Side-chain requirements for a minibinder against a Dermacoccus SRPBCC family protein

The site on this SRPBCC family protein from Dermacoccus poses a problem of mixed chemistry. Aromatic and aliphatic side chains from helices, strands and loops lie among charged and polar groups, so a binder must cover nonpolar surface without stranding those groups away from water. The starting design is a 90-residue helical minibinder. All structures and binding effects here are computed, not measured, and may be mistaken.

Target sequence: MTTNSDALSEGRIRMDASCARVLDVVLDLPAYPQWSKDVARAVVLSRTPSGDVDQAQLTFASGPFKDVVTLAYTVARRADRARVAWQLVEAQHIEAMQGHYDLRADGDATDVAYALHARPGFPLHTALRRKVETQIITAALDALKAQAEAPDLDHGGANATA

Starting binder sequence: NDEDEEEEIRRFARSLLRTPSIVFLLAAIFGLGVFFAAASAAKGNEEEEEELLEELIEELEEIVRRGQASPTVRRFLRVLRVLREIRRQQ

This is the structural model for those sequences.
């Protein structure tokens, strides 16, 4: 038995943005098409009684490839940290997919860890799959950092009031 | 038809030259939702991406040789081969 093949691939990055801001970007699923061309649609299907995302459906369209994916989310918050975990409910091509963000506040910045396991609908040996996962994790963290550190015009910015 | 699909595949592979990473193609195949949004802004490591591209092509070619390739796997392999060819011309 090769249970190590089910272990998550992980990556970490520091973001010069508050934990609340980083969490908002991660959880604002309907906004994903605004900053990712490959996400054609993202819809929250249900929310918990506390208002957190429970299930969501994302439509991916990239060139000749399309998939509609349903994900189940678990969101946990504490004073200086948060976790957003998700796992596959349904897809047309993917067999398994799960991951999570761990956010930890560090002053005005945030330490972010991301873990991912993904298995496509065709055989891919473990070493190559983990290389793919690692590349995806690195790219995802870099993009989240760029989005989270971008100016937020909705709240006018402190510079406008200074 | 097959000629229209081939042209779409070549157009898509060329567009990946303007996008930093083979990661977008892999994310599309794996359907990794949250990652797609994040990955669209990422910068890739070109040497690591070239190694990954070659390894993926070899793995998919083996799946084809064993007669186990779905139409989606065959399309993915075509895209990767075209991308490799275009990158070699740069």
């Amino acid at each position: 038995m090769t249970t190590n093949s089910d272990a998550l691939s992980e990556g970490r990055i520091r973001m010069d943005a508050s934990c609340a801001r980083v969490l908002d970007v991660v959880l604002d699923l309907p906004a994903y098409p605004q900053w990712s061309k490959d996400v054609a649609r993202a819809v929250v299907l249900s929310r918990t009684p506390s208002g957190d995302v429970d299930q969501a459906q994302l439509t991916f369209a990239s060139g000749p490839f399309k998939d509609v994916v349903t994900l189940a989310y678990t969101v946990a918050r504490r004073a200086d940290r948060a976790r957003v975990a998700w796992q596959l409910v349904e897809a047309q091509h993917i067999e398994a997919m799960q991951g999570h963000y761990d956010l930890r506040a560090d002053g005005d910045a945030t330490d972010v860890a991301y873990a991912l396991h993904a298995r496509p609908g065709f055989p891919l040996h473990t070493a190559l799959r983990r290389k793919v996962e690692t590349q995806i994790i690195t790219a995802a963290l870099d993009a989240l950092k760029a989005q989270a550190e971008a100016p937020d015009l909705d709240h006018g910015g402190a510079n406008a009031t200074a | 038809n097959d000629e229209d699909e081939e042209e779409e595949i070549r157009r898509f592979a060329r567009s990946l030259l303007r996008t930093p990473s083979i990661v977008f193609l892999l994310a599309a195949i794996f359907g990794l939702g949250v990652f797609f949004a994040a990955a669209s802004a990422a910068k890739g490591n070109e040497e690591e991406e070239e190694e990954l591209l070659e390894e993926l092509i070899e793995e998919l070619e083996e799946i084809v040789r064993r007669g186990q390739a779905s139409p989606t796997v065959r399309r993915f392999l075509r895209v990767l081969r075209v991308l490799r060819e275009i990158r070699r011309q740069q």

Every substitution is in the binder, and each variant is built on the running best and compared with it.

(1) A37N alters a loop alanine that grazes target W35, S36 and A143, while V73A shortens a helix 4 valine resting on target F122. All told, the variant is predicted to bind more strongly, and both substitutions are kept. N37 settles against W35 and A73 still meets F122. The closer loop contact may help, although neither change is isolated.

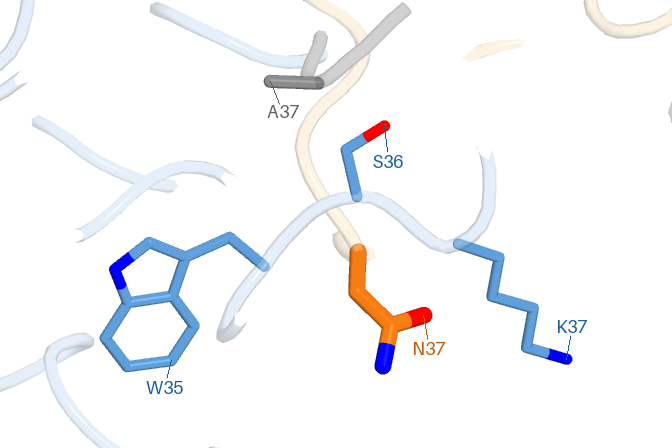
A37N near target W35, S36 and K37, with the old binder laid onto the new pose (old side chain gray, new orange, target residues blue). Throughout, dashed lines are the polar contacts of just the one model drawn; only those that persist from model to model count as bonds in the text.

(2) L32A trims a loop leucine that contacts target L116 and I136. Predicted affinity goes up, and A32 is carried forward. The alanine retains only I136, so the contacts do not explain the gain; a smaller residue may let the loop sit more comfortably.

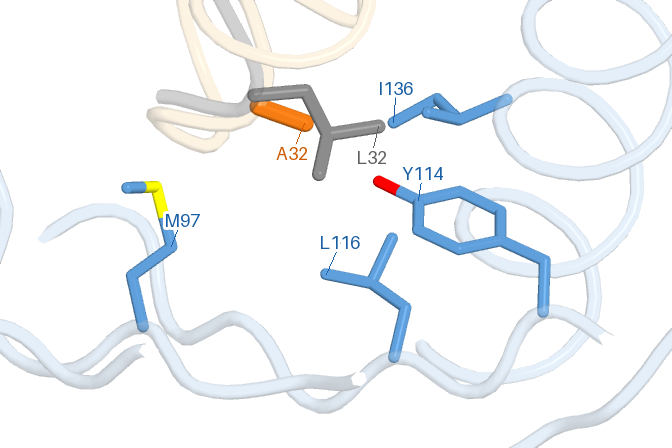
L32A beside target M97, Y114, L116 and I136.

(3) G31T replaces a loop glycine skimming target I94 and M97, and R75Q a helix 4 arginine lying against target P64 and F65. In silico, affinity declines sharply relative to the running best. T31 reaches I94 and Q75 keeps the arginine's partners, but binder E8 loses target P64, and binder V23 loses target I136 and A139. These distant losses suggest a shifted binder.

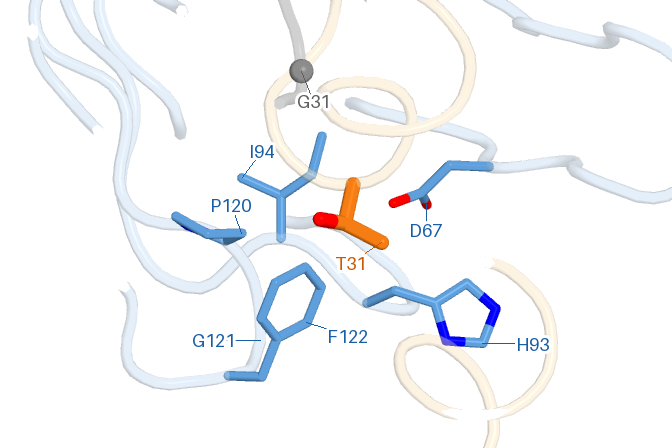
G31T near target D67, H93, I94 and P120, with the old binder laid onto the new pose.

(4) V34H changes a loop valine touching target L58, and L52W enlarges a helix 3 leucine that brushes target L128, K131, V132 and Q135. All told, the variant is expected to bind far more weakly. No reliable binding geometry emerges, so a buried polar histidine and a crowded tryptophan are only possible explanations.

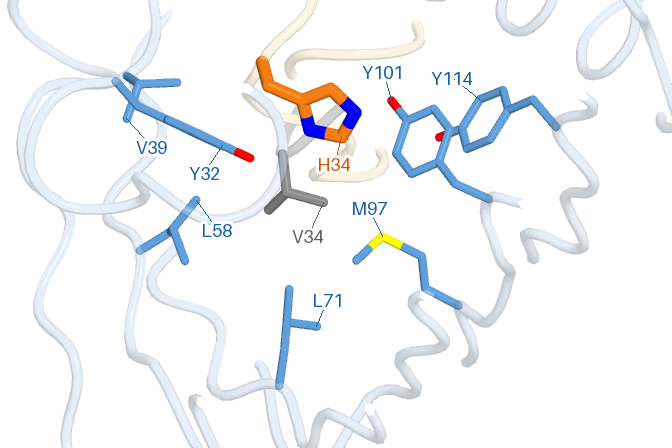
V34H among target Y32, L58, M97 and Y101, with the variant laid onto the earlier pose.

(5) L25I, F36L and L56I come together. Binder L25 contacts target F65, and binder L56 target L128, while the loop residue F36 covers target A139 and A140 and hydrogen-bonds through its backbone to target S36. Predicted affinity goes down steeply. I25 has no stable partner and L36 loses A140, although I56 holds L128 and binder A27 gains target I136. Side-chain shape apparently matters even when hydrophobicity is conserved.

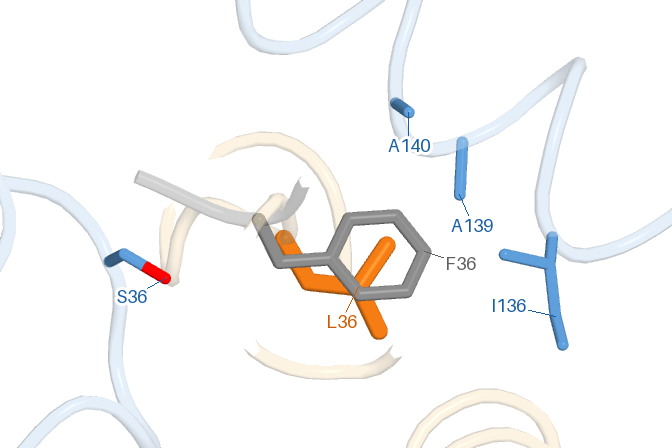
F36L beside target S36, I136, A139 and A140.

(6) L26A truncates a helix 2 leucine against target V132 and I136. E59L replaces a helix 3 glutamate that lies along target L124 and L128 and hydrogen-bonds to the backbone of target H125. In silico, affinity falls far below that of the running best. The complex cannot be placed confidently; lost nonpolar bulk, the lost hydrogen bond, or both could be responsible.

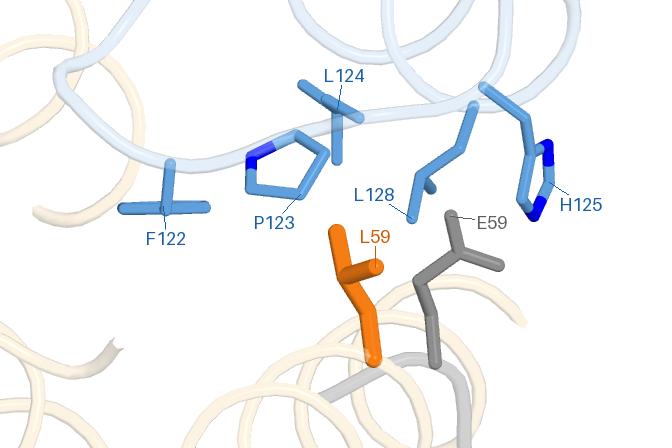
E59L beside target L124, H125 and L128.

(7) F36M exchanges the ring over target A139 and A140 for a flexible chain, and E55D shortens a helix 3 glutamate paired with target K131. All told, the variant is modelled to bind about as well, and it is not adopted. D55 preserves the salt bridge. M36 keeps A139 and the bond to target S36, and adds a backbone hydrogen bond with target K37, perhaps offsetting the loss of A140.

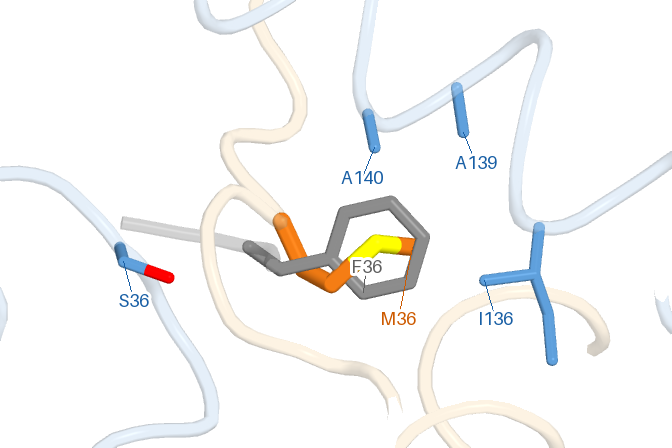
F36M beside target S36, I136, A139 and A140.

(8) F30M removes a helix 2 ring surrounded by target A118, P120, L124, V132 and I136, while T72S alters a residue only marginally near target F65 and H93. Predicted affinity drops substantially. M30 retains just A118, and binder V23 and L26 also lose packing. Since S72 remains peripheral, the missing ring is the likelier cause.

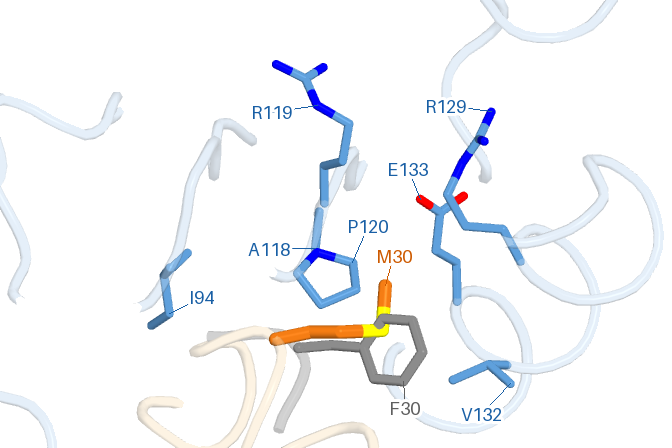
F30M among target I94, A118, P120 and V132.

(9) F24E changes a residue that grazes target D38, L26F enlarges the leucine on target V132 and I136, and N37A reverts the asparagine on target W35. In silico, affinity declines greatly relative to the running best. E24 forms a salt bridge with target K37 but approaches the like-charged D38, F26 loses I136, and A37 leaves W35. Repulsion and poorer packing plausibly outweigh the new ion pair.

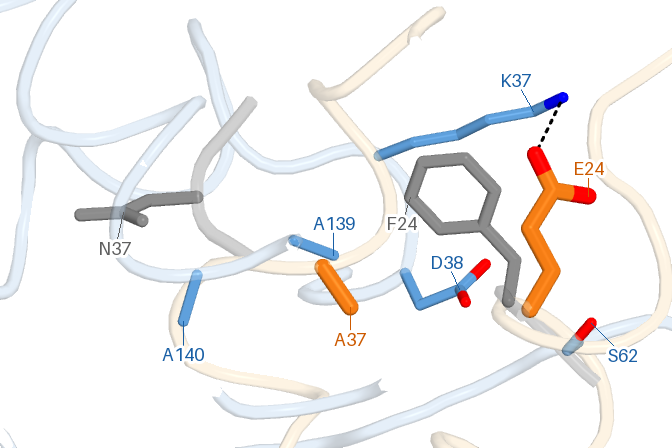
N37A and F24E near target K37, D38, A139 and A140, with the old binder laid onto the new pose.

(10) G31M extends the glycine near target I94 and M97, A38T changes a loop residue without a stable partner, and L56W enlarges the leucine on target L128. All told, the variant is predicted to bind much more weakly. Its placement is too uncertain to assign a cause, though tryptophan may be too bulky beside L128.

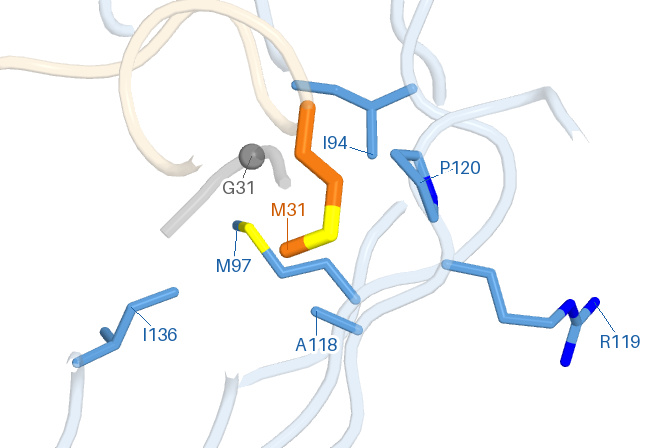
G31M near target I94, M97, A118 and P120, with the variant laid onto the earlier pose.

(11) F30Y adds a hydroxyl to the ring enclosed by target A118, P120, L124, V132 and I136. Predicted affinity goes down sharply. Y30 leaves that pocket and only skims target I94 and M97, while binder V23, L26 and I29 lose contacts. This lone substitution suggests that the pocket lacks room or a polar partner for the hydroxyl.

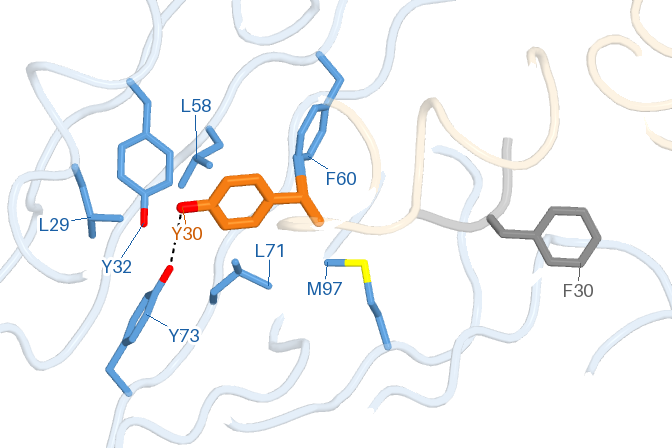
F30Y with target Y32, L58, F60 and M97, with the old binder laid onto the new pose.

(12) A27N changes an alanine barely reaching target I136, I29V shortens an isoleucine against target F65 and F122, and V34A trims the valine on target L58. In silico, affinity improves over the running best, and all three are kept. V29 holds both rings, N27 grazes target D38 and I136, and A34 grazes target Y32. In helix 1, E8 gains target G63 and a salt bridge with target K66, and I9 meets target P64, suggesting that the benefit comes from reseating the binder.

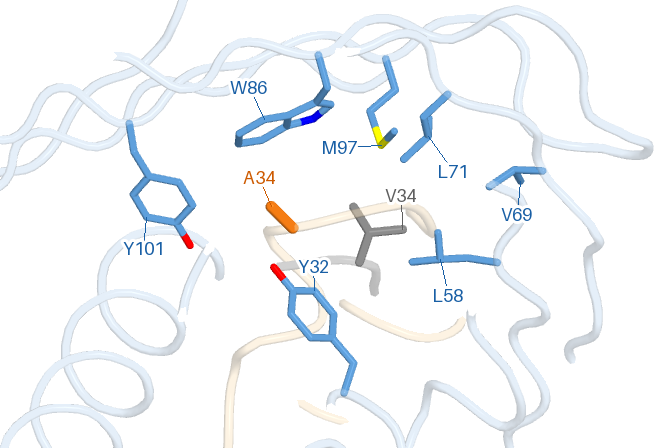
V34A among target Y32, L58, W86 and Y101.

(13) F30V shrinks the pocket-filling ring, N37V replaces the asparagine on target W35, and V79L lengthens a helix 4 valine on target F65. All told, the variant is computed to bind far more weakly. V30 retains only target P120 and I136, V37 loses W35, and the new helix 1 contacts vanish, although L79 keeps F65. An underfilled pocket would agree with the other changes at position 30.

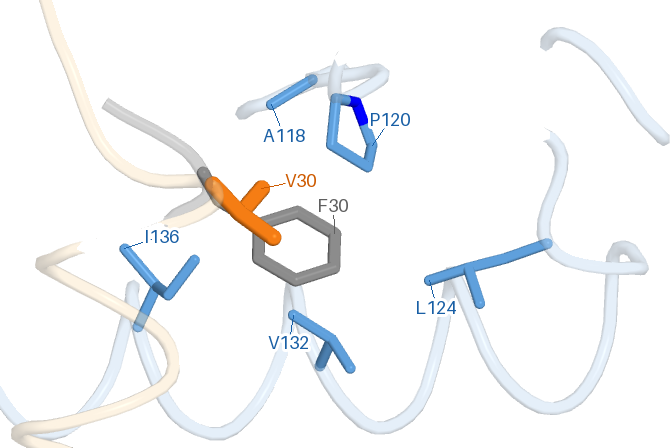
F30V among target A118, P120, L124, V132 and I136.

(14) G31M is now paired with I63L. The glycine lies loosely by target F60, I94 and M97, and the helix 3 isoleucine by target F122, P123 and L124. Predicted affinity goes up, and both are carried forward. M31 engages target F60, K66, D67 and I94, and L63 covers F122 and P123. Binder F36 gains target Y32 and W35, while binder L25, F30 and N37 give up some packing. Fuller burial probably explains the gain, and the earlier decline with G31M may reflect its companions or the different background.

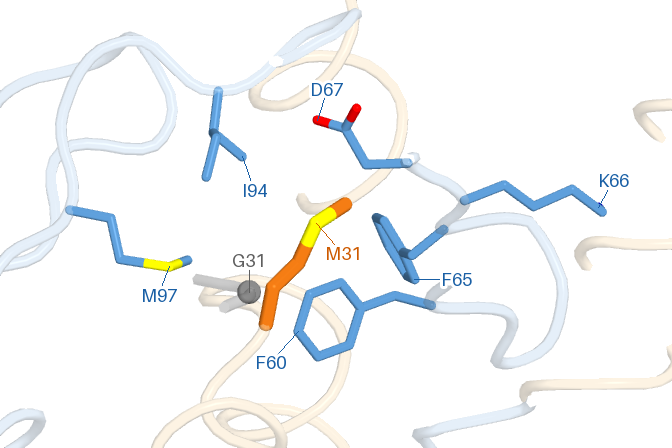
G31M among target F60, K66, D67 and I94.

(15) E59Q neutralizes the glutamate hydrogen-bonded to the backbone and side chain of target H125, and S70P replaces a loop serine bonded to the backbone of target G121. In silico, affinity declines steeply relative to the running best. No dependable pose results. Disrupted hydrogen bonding at either position is plausible, since glutamine lacks the charge and proline the hydroxyl.

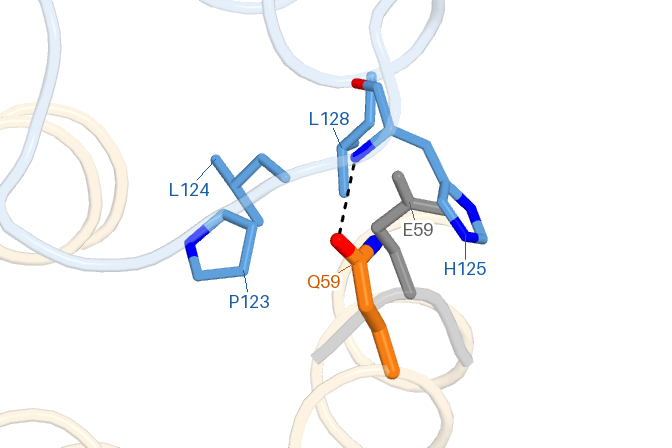
E59Q beside target P123, L124, H125 and L128.

(16) F36P replaces a ring now nestled among target V25, V26, Y32, W35, Y101, A140 and L144. All told, the variant is predicted to bind more weakly. P36 touches only target Y32, W35 and S36, and neighbouring contacts rearrange. Proline probably reaches less deeply and constrains the loop.

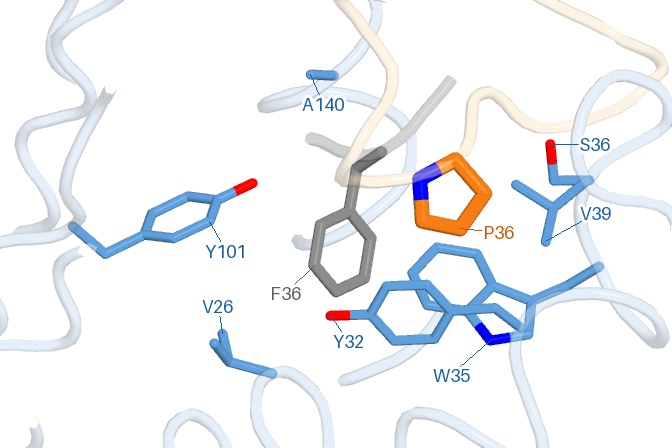
F36P among target V26, Y32, W35, Y101 and A140.

(17) F35Q replaces a loop phenylalanine that contacts target W86, M97, Y114 and L116 and bonds through its backbone to target Y101. Predicted affinity stays about the same, and F35 is retained. Q35 preserves W86, Y114 and the hydrogen bond, which may be sufficient here.

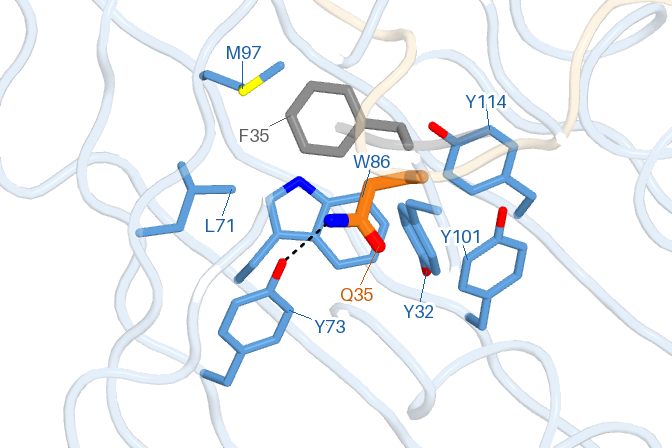
F35Q among target W86, M97, Y101 and Y114.

The overall best is variant 14, carrying A27N, I29V, G31M, L32A, V34A, A37N, I63L and V73A. Its interface is modelled with confidence, and its predicted binding is far stronger than that of the starting design.

Final binder sequence: NDEDEEEEIRRFARSLLRTPSIVFLLNAVFMAGAFFNAASAAKGNEEEEEELLEELIEELEELVRRGQASPTARRFLRVLRVLREIRRQQ

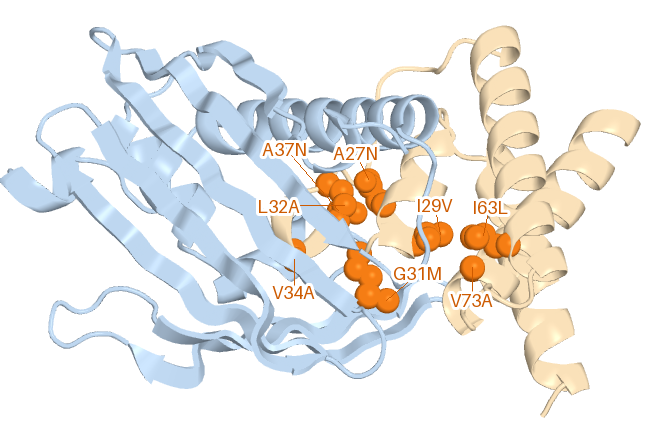
The final complex, with the target pale blue, the binder pale orange and side chains differing from the start as orange spheres.

The predictions favor a closely fitted nonpolar interface with polar anchors at its rim. The clearest preference is for phenylalanine at binder position 30, against target P120, F122, V132 and I136, with binder L26 alongside. In the binder loop, they favor a large hydrophobic residue at 36, alanine at 32 and, on evidence from combined substitutions, methionine at 31, alanine at 34 and asparagine at 37, which ends up hydrogen-bonded to target D38. Position 35 tolerates glutamine. Binder F12, V29, L60, L63, F76 and V79 supply nonpolar cover for target F65 and F122. At the rim, the models retain acidic residues at binder positions 8 and 55 for target K66 and K131, glutamate at 59 for target H125, and serine at 70 for target G121.

The predictions disfavor tyrosine at binder position 30 and proline at 36. Less certainly, because the changes come in groups, they also disfavor smaller residues at 30, loss of the carboxylate at 59, tryptophan at 52 or 56, and an acidic side chain beside target D38.